Side-chain substitutions in a minibinder against a bacterial Rieske domain-containing protein

The target was a bacterial Rieske domain-containing protein with the sequence: MAFARAAKTNEITPGTIREFQVEGKAIALANVGGKFYAINNTCLHRGGPLGQGVMDKNIVTCPWHGWQYDVTTGKISQNPAVGVDCYRVEVRGEDIFVDADSPC

The starting minibinder had the sequence: RSFLEQRTPEEQRQIYRDLVEDIENAETFEQIDFYEAQMKYWYEQVKDNPKTLAIFLEFYPEMMRLFEEFRRRHQ

Modelled complex:
Amino acid sequence: MAFARAAKTNEITPGTIREFQVEGKAIALANVGGKFYAINNTCLHRGGPLGQGVMDKNIVTCPWHGWQYDVTTGKISQNPAVGVDCYRVEVRGEDIFVDADSPC
Amino acid sequence: RSFLEQRTPEEQRQIYRDLVEDIENAETFEQIDFYEAQMKYWYEQVKDNPKTLAIFLEFYPEMMRLFEEFRRRHQ
Repeated sequence: MAFARAAKTNEITPGTIREFQVEGKAIALANVGGKFYAINNTCLHRGGPLGQGVMDKNIVTCPWHGWQYDVTTGKISQNPAVGVDCYRVEVRGEDIFVDADSPC
Repeated sequence: RSFLEQRTPEEQRQIYRDLVEDIENAETFEQIDFYEAQMKYWYEQVKDNPKTLAIFLEFYPEMMRLFEEFRRRHQ
């Protein structure tokens, strides 16, 4: 099946986001209050790394030019018609699995 | 502290220079509306801090000129 192990749950503290490679794709994996969300790591503006951004609730701010995305949908906060891909996430025990081929 | 207040003055200027470039290269009203919204979002972050506001104001006239030129061109 398409799910791959991305990280352990304790690698991403609540309220943070981190970049991981999942089957050759850069994924930004966020912990929002104990729930995990996965989006494509590449900001639509100029390619900034969303997994190095700062979280406020479910919003990540790209570290390069401050573009903001809702990590639960991948959509840009100010224009939800546009966004990065979001991916399905499953927590299995202490491990986080991501299906980079399935929309969240 | 806001996103811009965490940056050095030169980093802030580079962010604004990049936005000027974005506006100059815009091809659609959707892009222009998005960039104008981003400019306004940054104004709201800096408007109460004189040092960061001053940097924003170095670029505001050029951004407004470019927005007006785009809209005039596409009437």

All structures and effects described here were computed, and none was confirmed by experiment.

The first step was F34L, in the binder's second helix, where Phe34 lay against the target's Trp67, Ile76 and Asn79. The change was predicted to help greatly, and the variant became the baseline, the design on which further mutations were made and judged. Leu34 kept contact with Trp67 and Asn79, while the binder's Gln38 came to rest against Trp67. A smaller hydrophobic side chain may have let the helix sit better on the indole ring.

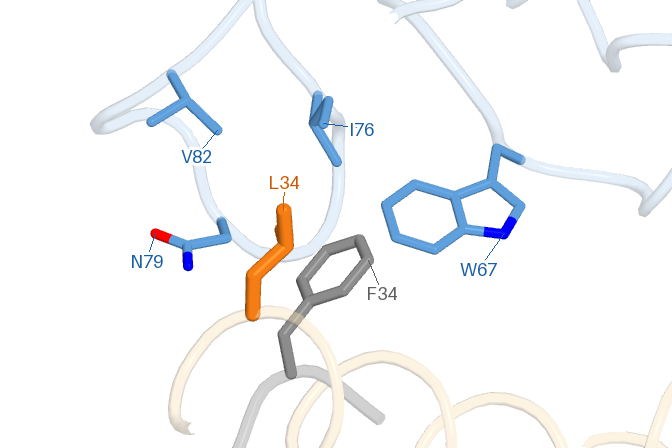
F34L, with the old side chain in gray, the new one in orange, and the target's Trp67, Ile76, Asn79 and Val82 in blue. In every panel, a dashed line is a polar contact in that particular model; the description keeps to bonds found in a majority of the models.

F3Q altered a binder loop in which Phe3 nestled against the target's Thr61, Pro63, His65 and Gly66. With this mutation introduced, predicted binding weakened sharply, and Phe3 was kept. The variant could not be placed on the target with confidence, so its contacts were unknown. A flexible, polar amide was probably a poor substitute for a broad nonpolar ring.

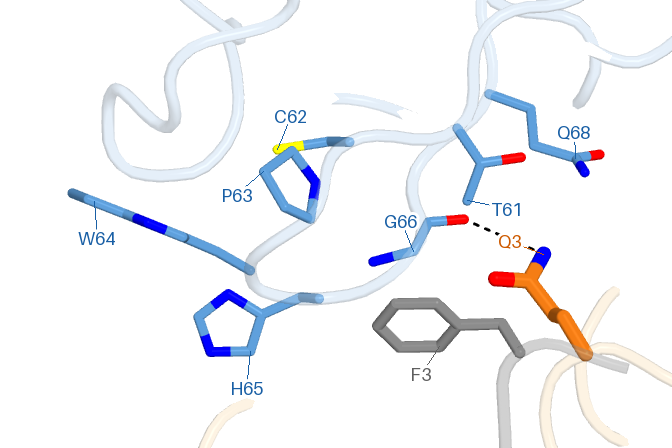
F3Q beside the target's Thr61, Pro63, His65, Gly66 and their neighbors.

D18L fell in the binder's first helix. Asp18 lay against the target's Arg46 and His65, forming a salt bridge and a backbone hydrogen bond with the arginine and a hydrogen bond with the histidine. Of the baseline and the variant, the better predicted binder was the baseline, by a wide margin. No reliable arrangement of the complex emerged. Leucine resembles aspartate in shape, but its side chain offers neither charge nor hydrogen bonding, which may explain the loss.

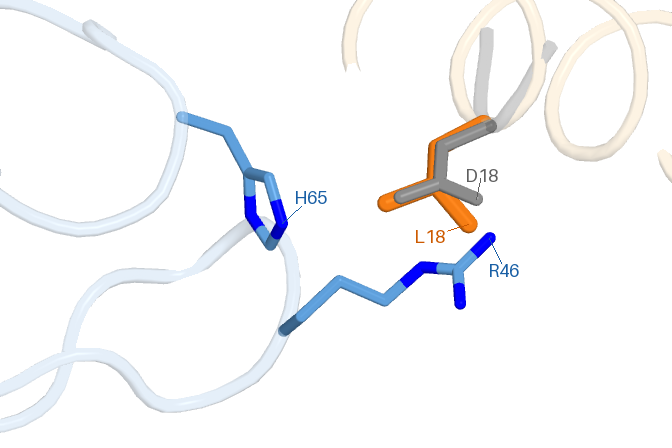
D18L beside the target's Arg46 and His65.

D18Y put an aromatic ring in place of the same aspartate, the partner of the target's Arg46 and His65. Computed affinity turned out far lower, and the baseline stood. The position of the binder was again uncertain. Tyrosine can form hydrogen bonds, but it is neutral and was probably too long to stand in for a short carboxylate.

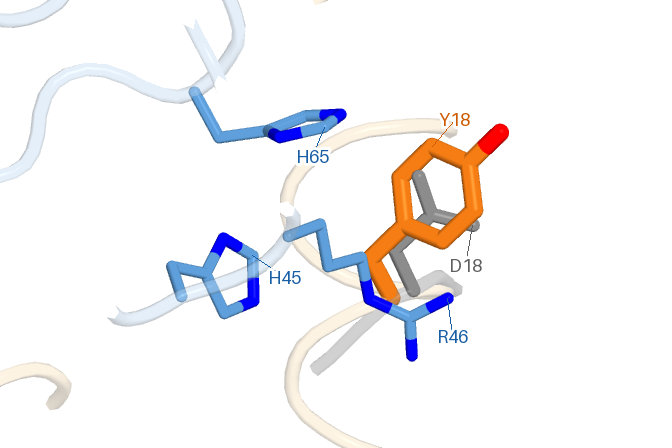
D18Y beside the target's His45, Arg46 and His65.

F3H returned to the binder phenylalanine that covered the target's Thr61, Pro63, His65 and Gly66. The variant was modelled as a much weaker binder than the baseline and was set aside. His3 reached only Thr61, although the binder's Gln38 gained a hydrogen bond to the target's Gln78. Together with F3Q, this suggested that the patch needed the size and nonpolar character of phenylalanine, and that aromaticity alone was not enough.

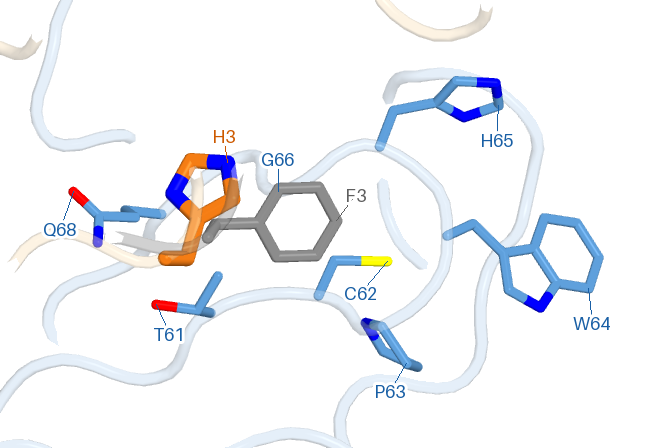
F3H beside the target's Thr61, Pro63, His65, Gly66 and their neighbors.

D18E added a methylene group to the binder's acidic side chain at the target's Arg46 and His65. Relative to the baseline, it was predicted to disfavor complex formation strongly, and Asp18 stayed. Glu18 preserved the salt bridge and hydrogen bonds but no longer fitted closely against His65. Charge alone therefore seemed insufficient, and the longer chain may have made the same bonds with poorer geometry.

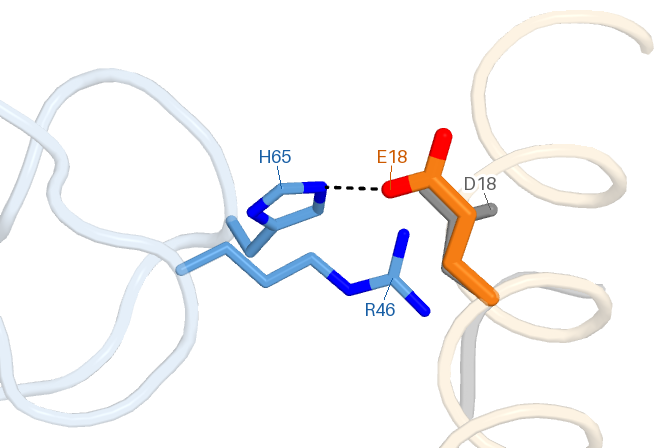
D18E beside the target's Arg46 and His65.

D33Q removed a charge from the binder's second helix, where Asp33 had no consistent contact with the target. The change appeared to do nothing to predicted binding and was not adopted. Gln33 only grazed the target's Asn79, so the position probably lay too near the edge of the interface to matter.

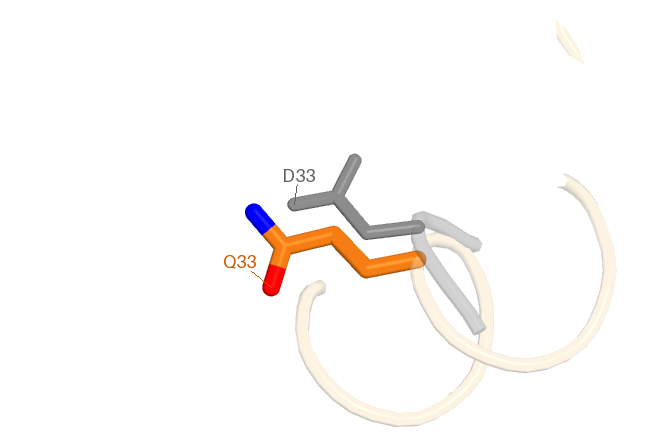
D33Q, with no target residue near enough to be drawn.

R7K exchanged basic residues in a binder loop, where Arg7 of the baseline only brushed the target's Pro63. With lysine introduced, modelled binding stayed about the same, and Arg7 remained. Lys7 touched Pro63 just as lightly, which suggested that little depended on this contact.

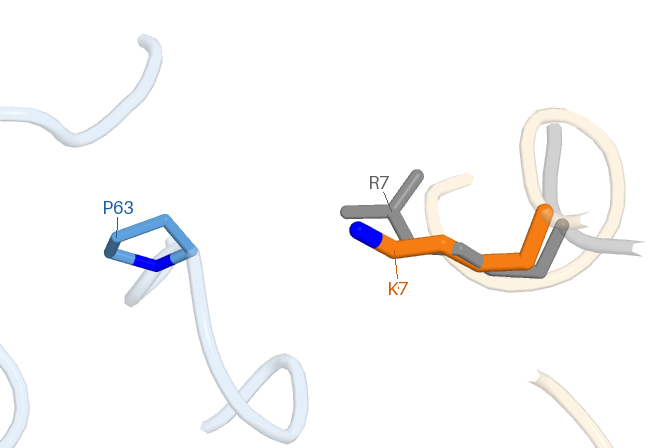
R7K beside the target's Pro63.

Q38E placed a negative charge in the binder's second helix, where Gln38 rested on the target's Trp67. Between the baseline and the variant, the predictions favored the baseline. Glu38 stayed against Trp67 and even added a hydrogen bond to it, so the contacts alone did not explain the decline. The cost of drawing a carboxylate out of water onto a largely nonpolar surface may have outweighed the new bond.

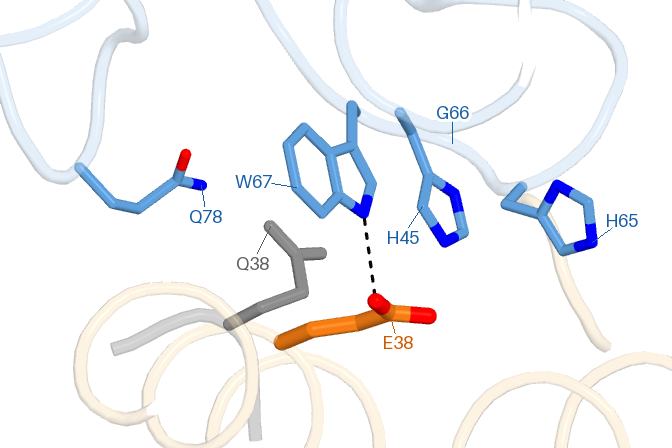
Q38E beside the target's His45, His65, Gly66, Trp67 and Gln78.

Q38I replaced the same glutamine, next to the target's Trp67, with a branched hydrocarbon. Predicted affinity turned out higher, and the mutation joined F34L in the baseline. Ile38 maintained the contact with Trp67, and the binder's Ala37 now met the target's Gln78. The ranking of isoleucine above glutamine, and glutamine above glutamate, was consistent with a preference for nonpolar surface beside the indole.

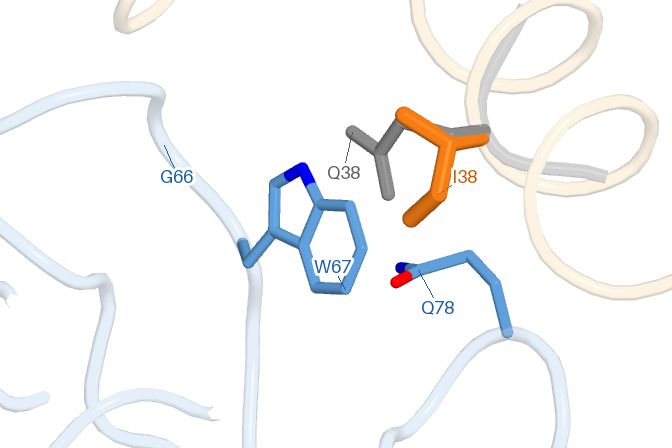
Q38I beside the target's Gly66, Trp67 and Gln78.

W42Y lay one turn farther along the binder's second helix, where Trp42 made only glancing contact with the target's His65 and Trp67. The variant was computed to be a much stronger binder and became the baseline. Tyr42 formed hydrogen bonds to the backbone of His65 and to Trp67, and the binder's Tyr41 gained one to the backbone of the target's Gly66. The smaller ring, tipped with a hydroxyl, probably reached polar groups that tryptophan could not engage.

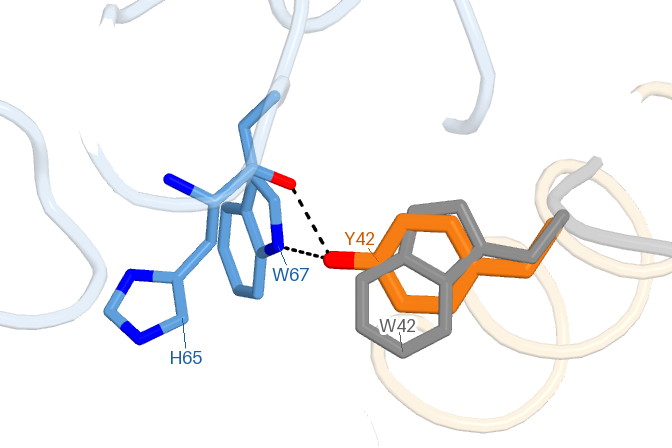
W42Y beside the target's His65 and Trp67.

Y41D changed the neighboring binder residue, Tyr41, which lay against the target's Gln68 and Gln78 besides bonding to Gly66. Relative to the baseline, it left predicted complex formation essentially unaffected and was not carried forward. Asp41 touched Gln78 and formed a hydrogen bond with it. The binder's Leu34 and Ile38 gained contact with the target's Asn79 and Gln78, respectively, while its Tyr42 lost the bond to the target's Trp67. These gains and losses may have roughly cancelled.

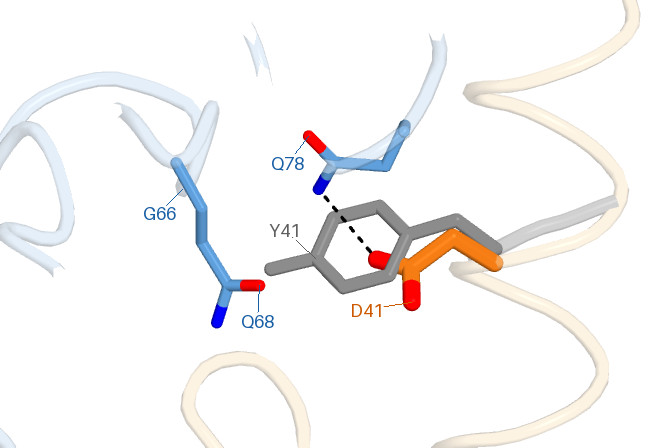
Y41D beside the target's Gly66, Gln68 and Gln78.

L34K introduced a positive charge where the binder's Leu34, in the current baseline, sat among the target's Trp67, Ile76 and Val82. The change was predicted to hurt badly, and leucine was retained. Lys34 kept only the contact with Trp67, and the binder's Tyr42 lost its hydrogen bond to that residue. This hydrophobic patch seemed to suit a compact aliphatic group better than either a charged chain or the original phenyl ring.

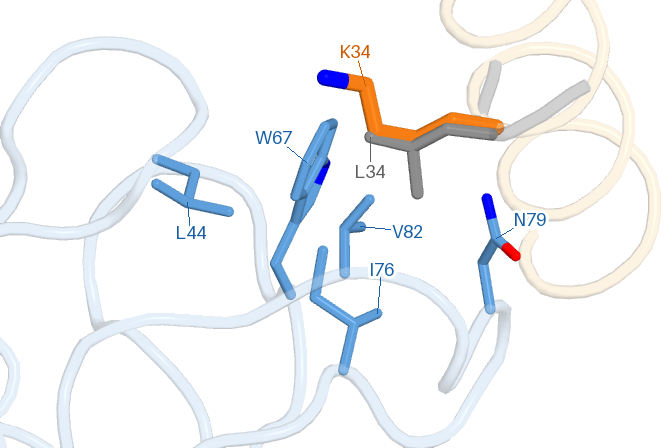
L34K beside the target's Leu44, Trp67, Ile76, Asn79 and Val82.

D18G removed the binder side chain that engaged the target's Arg46 and His65. With glycine introduced, modelled binding weakened, and the baseline was unchanged. Gly18 made only the backbone hydrogen bond to Arg46, and the binder's Ile15 lost contact with His65. The aspartate thus appeared to support nearby packing as well as making its own bonds.

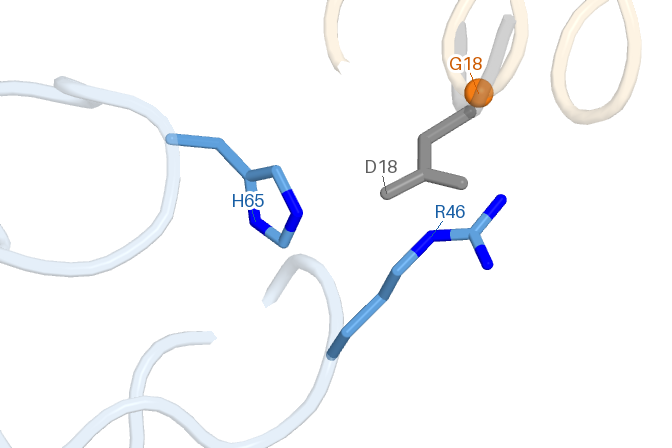
D18G beside the target's Arg46 and His65.

D18Q offered the target's Arg46 and His65 a neutral amide in place of the binder's aspartate. Of the two designs, the baseline was expected to bind better, and it was kept. Gln18 preserved the hydrogen bonds and packing but lacked the salt bridge, and the binder's Leu34 parted from the target's Val82. Taken together, the substitutions at position 18 suggested that negative charge and short reach were both needed.

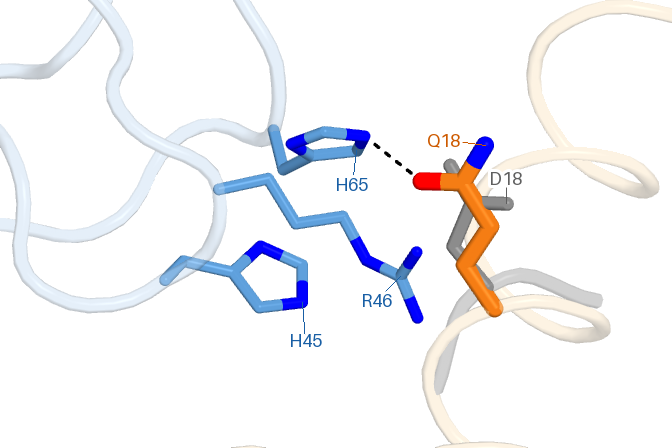
D18Q beside the target's His45, Arg46 and His65.

Y35L replaced an aromatic residue of the binder's second helix that leaned on the target's Trp67. Computed affinity turned out about the same, and Tyr35 stayed. Leu35 also lay against Trp67, so either side chain apparently supplied enough nonpolar surface.

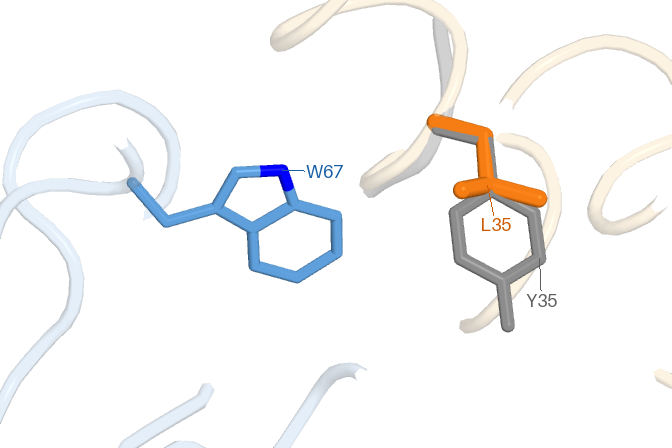
Y35L beside the target's Trp67.

The best design overall was F34L/Q38I/W42Y, which had a confidently modelled interface and was predicted to bind far better than the starting minibinder. Its sequence was: RSFLEQRTPEEQRQIYRDLVEDIENAETFEQIDLYEAIMKYYYEQVKDNPKTLAIFLEFYPEMMRLFEEFRRRHQ

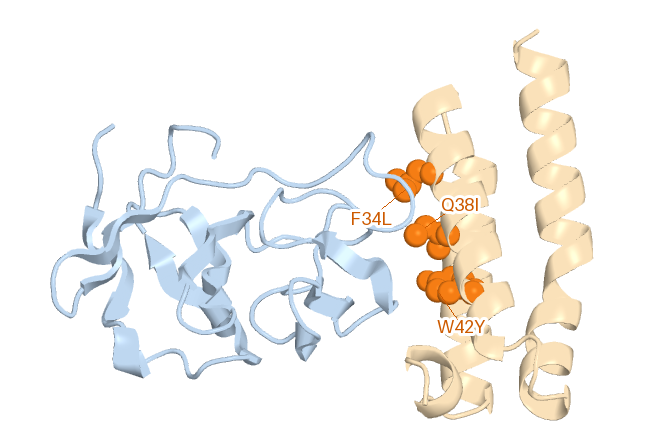
The whole final complex, with the target in pale blue, the binder in pale orange and the side chains of F34L/Q38I/W42Y as orange spheres.

The predictions favored a binder that surrounded the target's Trp67 with side chains from its second helix. These were a compact hydrophobic leucine at position 34, which also reached the target's Ile76 and Val82, a nonpolar isoleucine at 38, and a tyrosine at 42 able to form hydrogen bonds with Trp67 and the backbone of the target's His65. Elsewhere in the binder, they favored phenylalanine at position 3, over the target's Pro63 and its neighbors, and a short, negatively charged aspartate at 18, against the target's Arg46 and His65. The binder's Glu21 and Asp22 also formed salt bridges with Arg46, although their contributions were not tested.

Binder positions 7, 33, 35 and 41 each tolerated the one substitution tried. The choices to avoid, according to the predictions, were a polar residue at 3, any of the tested replacements for aspartate at 18 (even glutamate), lysine at 34, glutamate at 38, and the bulkier phenylalanine at 34 or tryptophan at 42.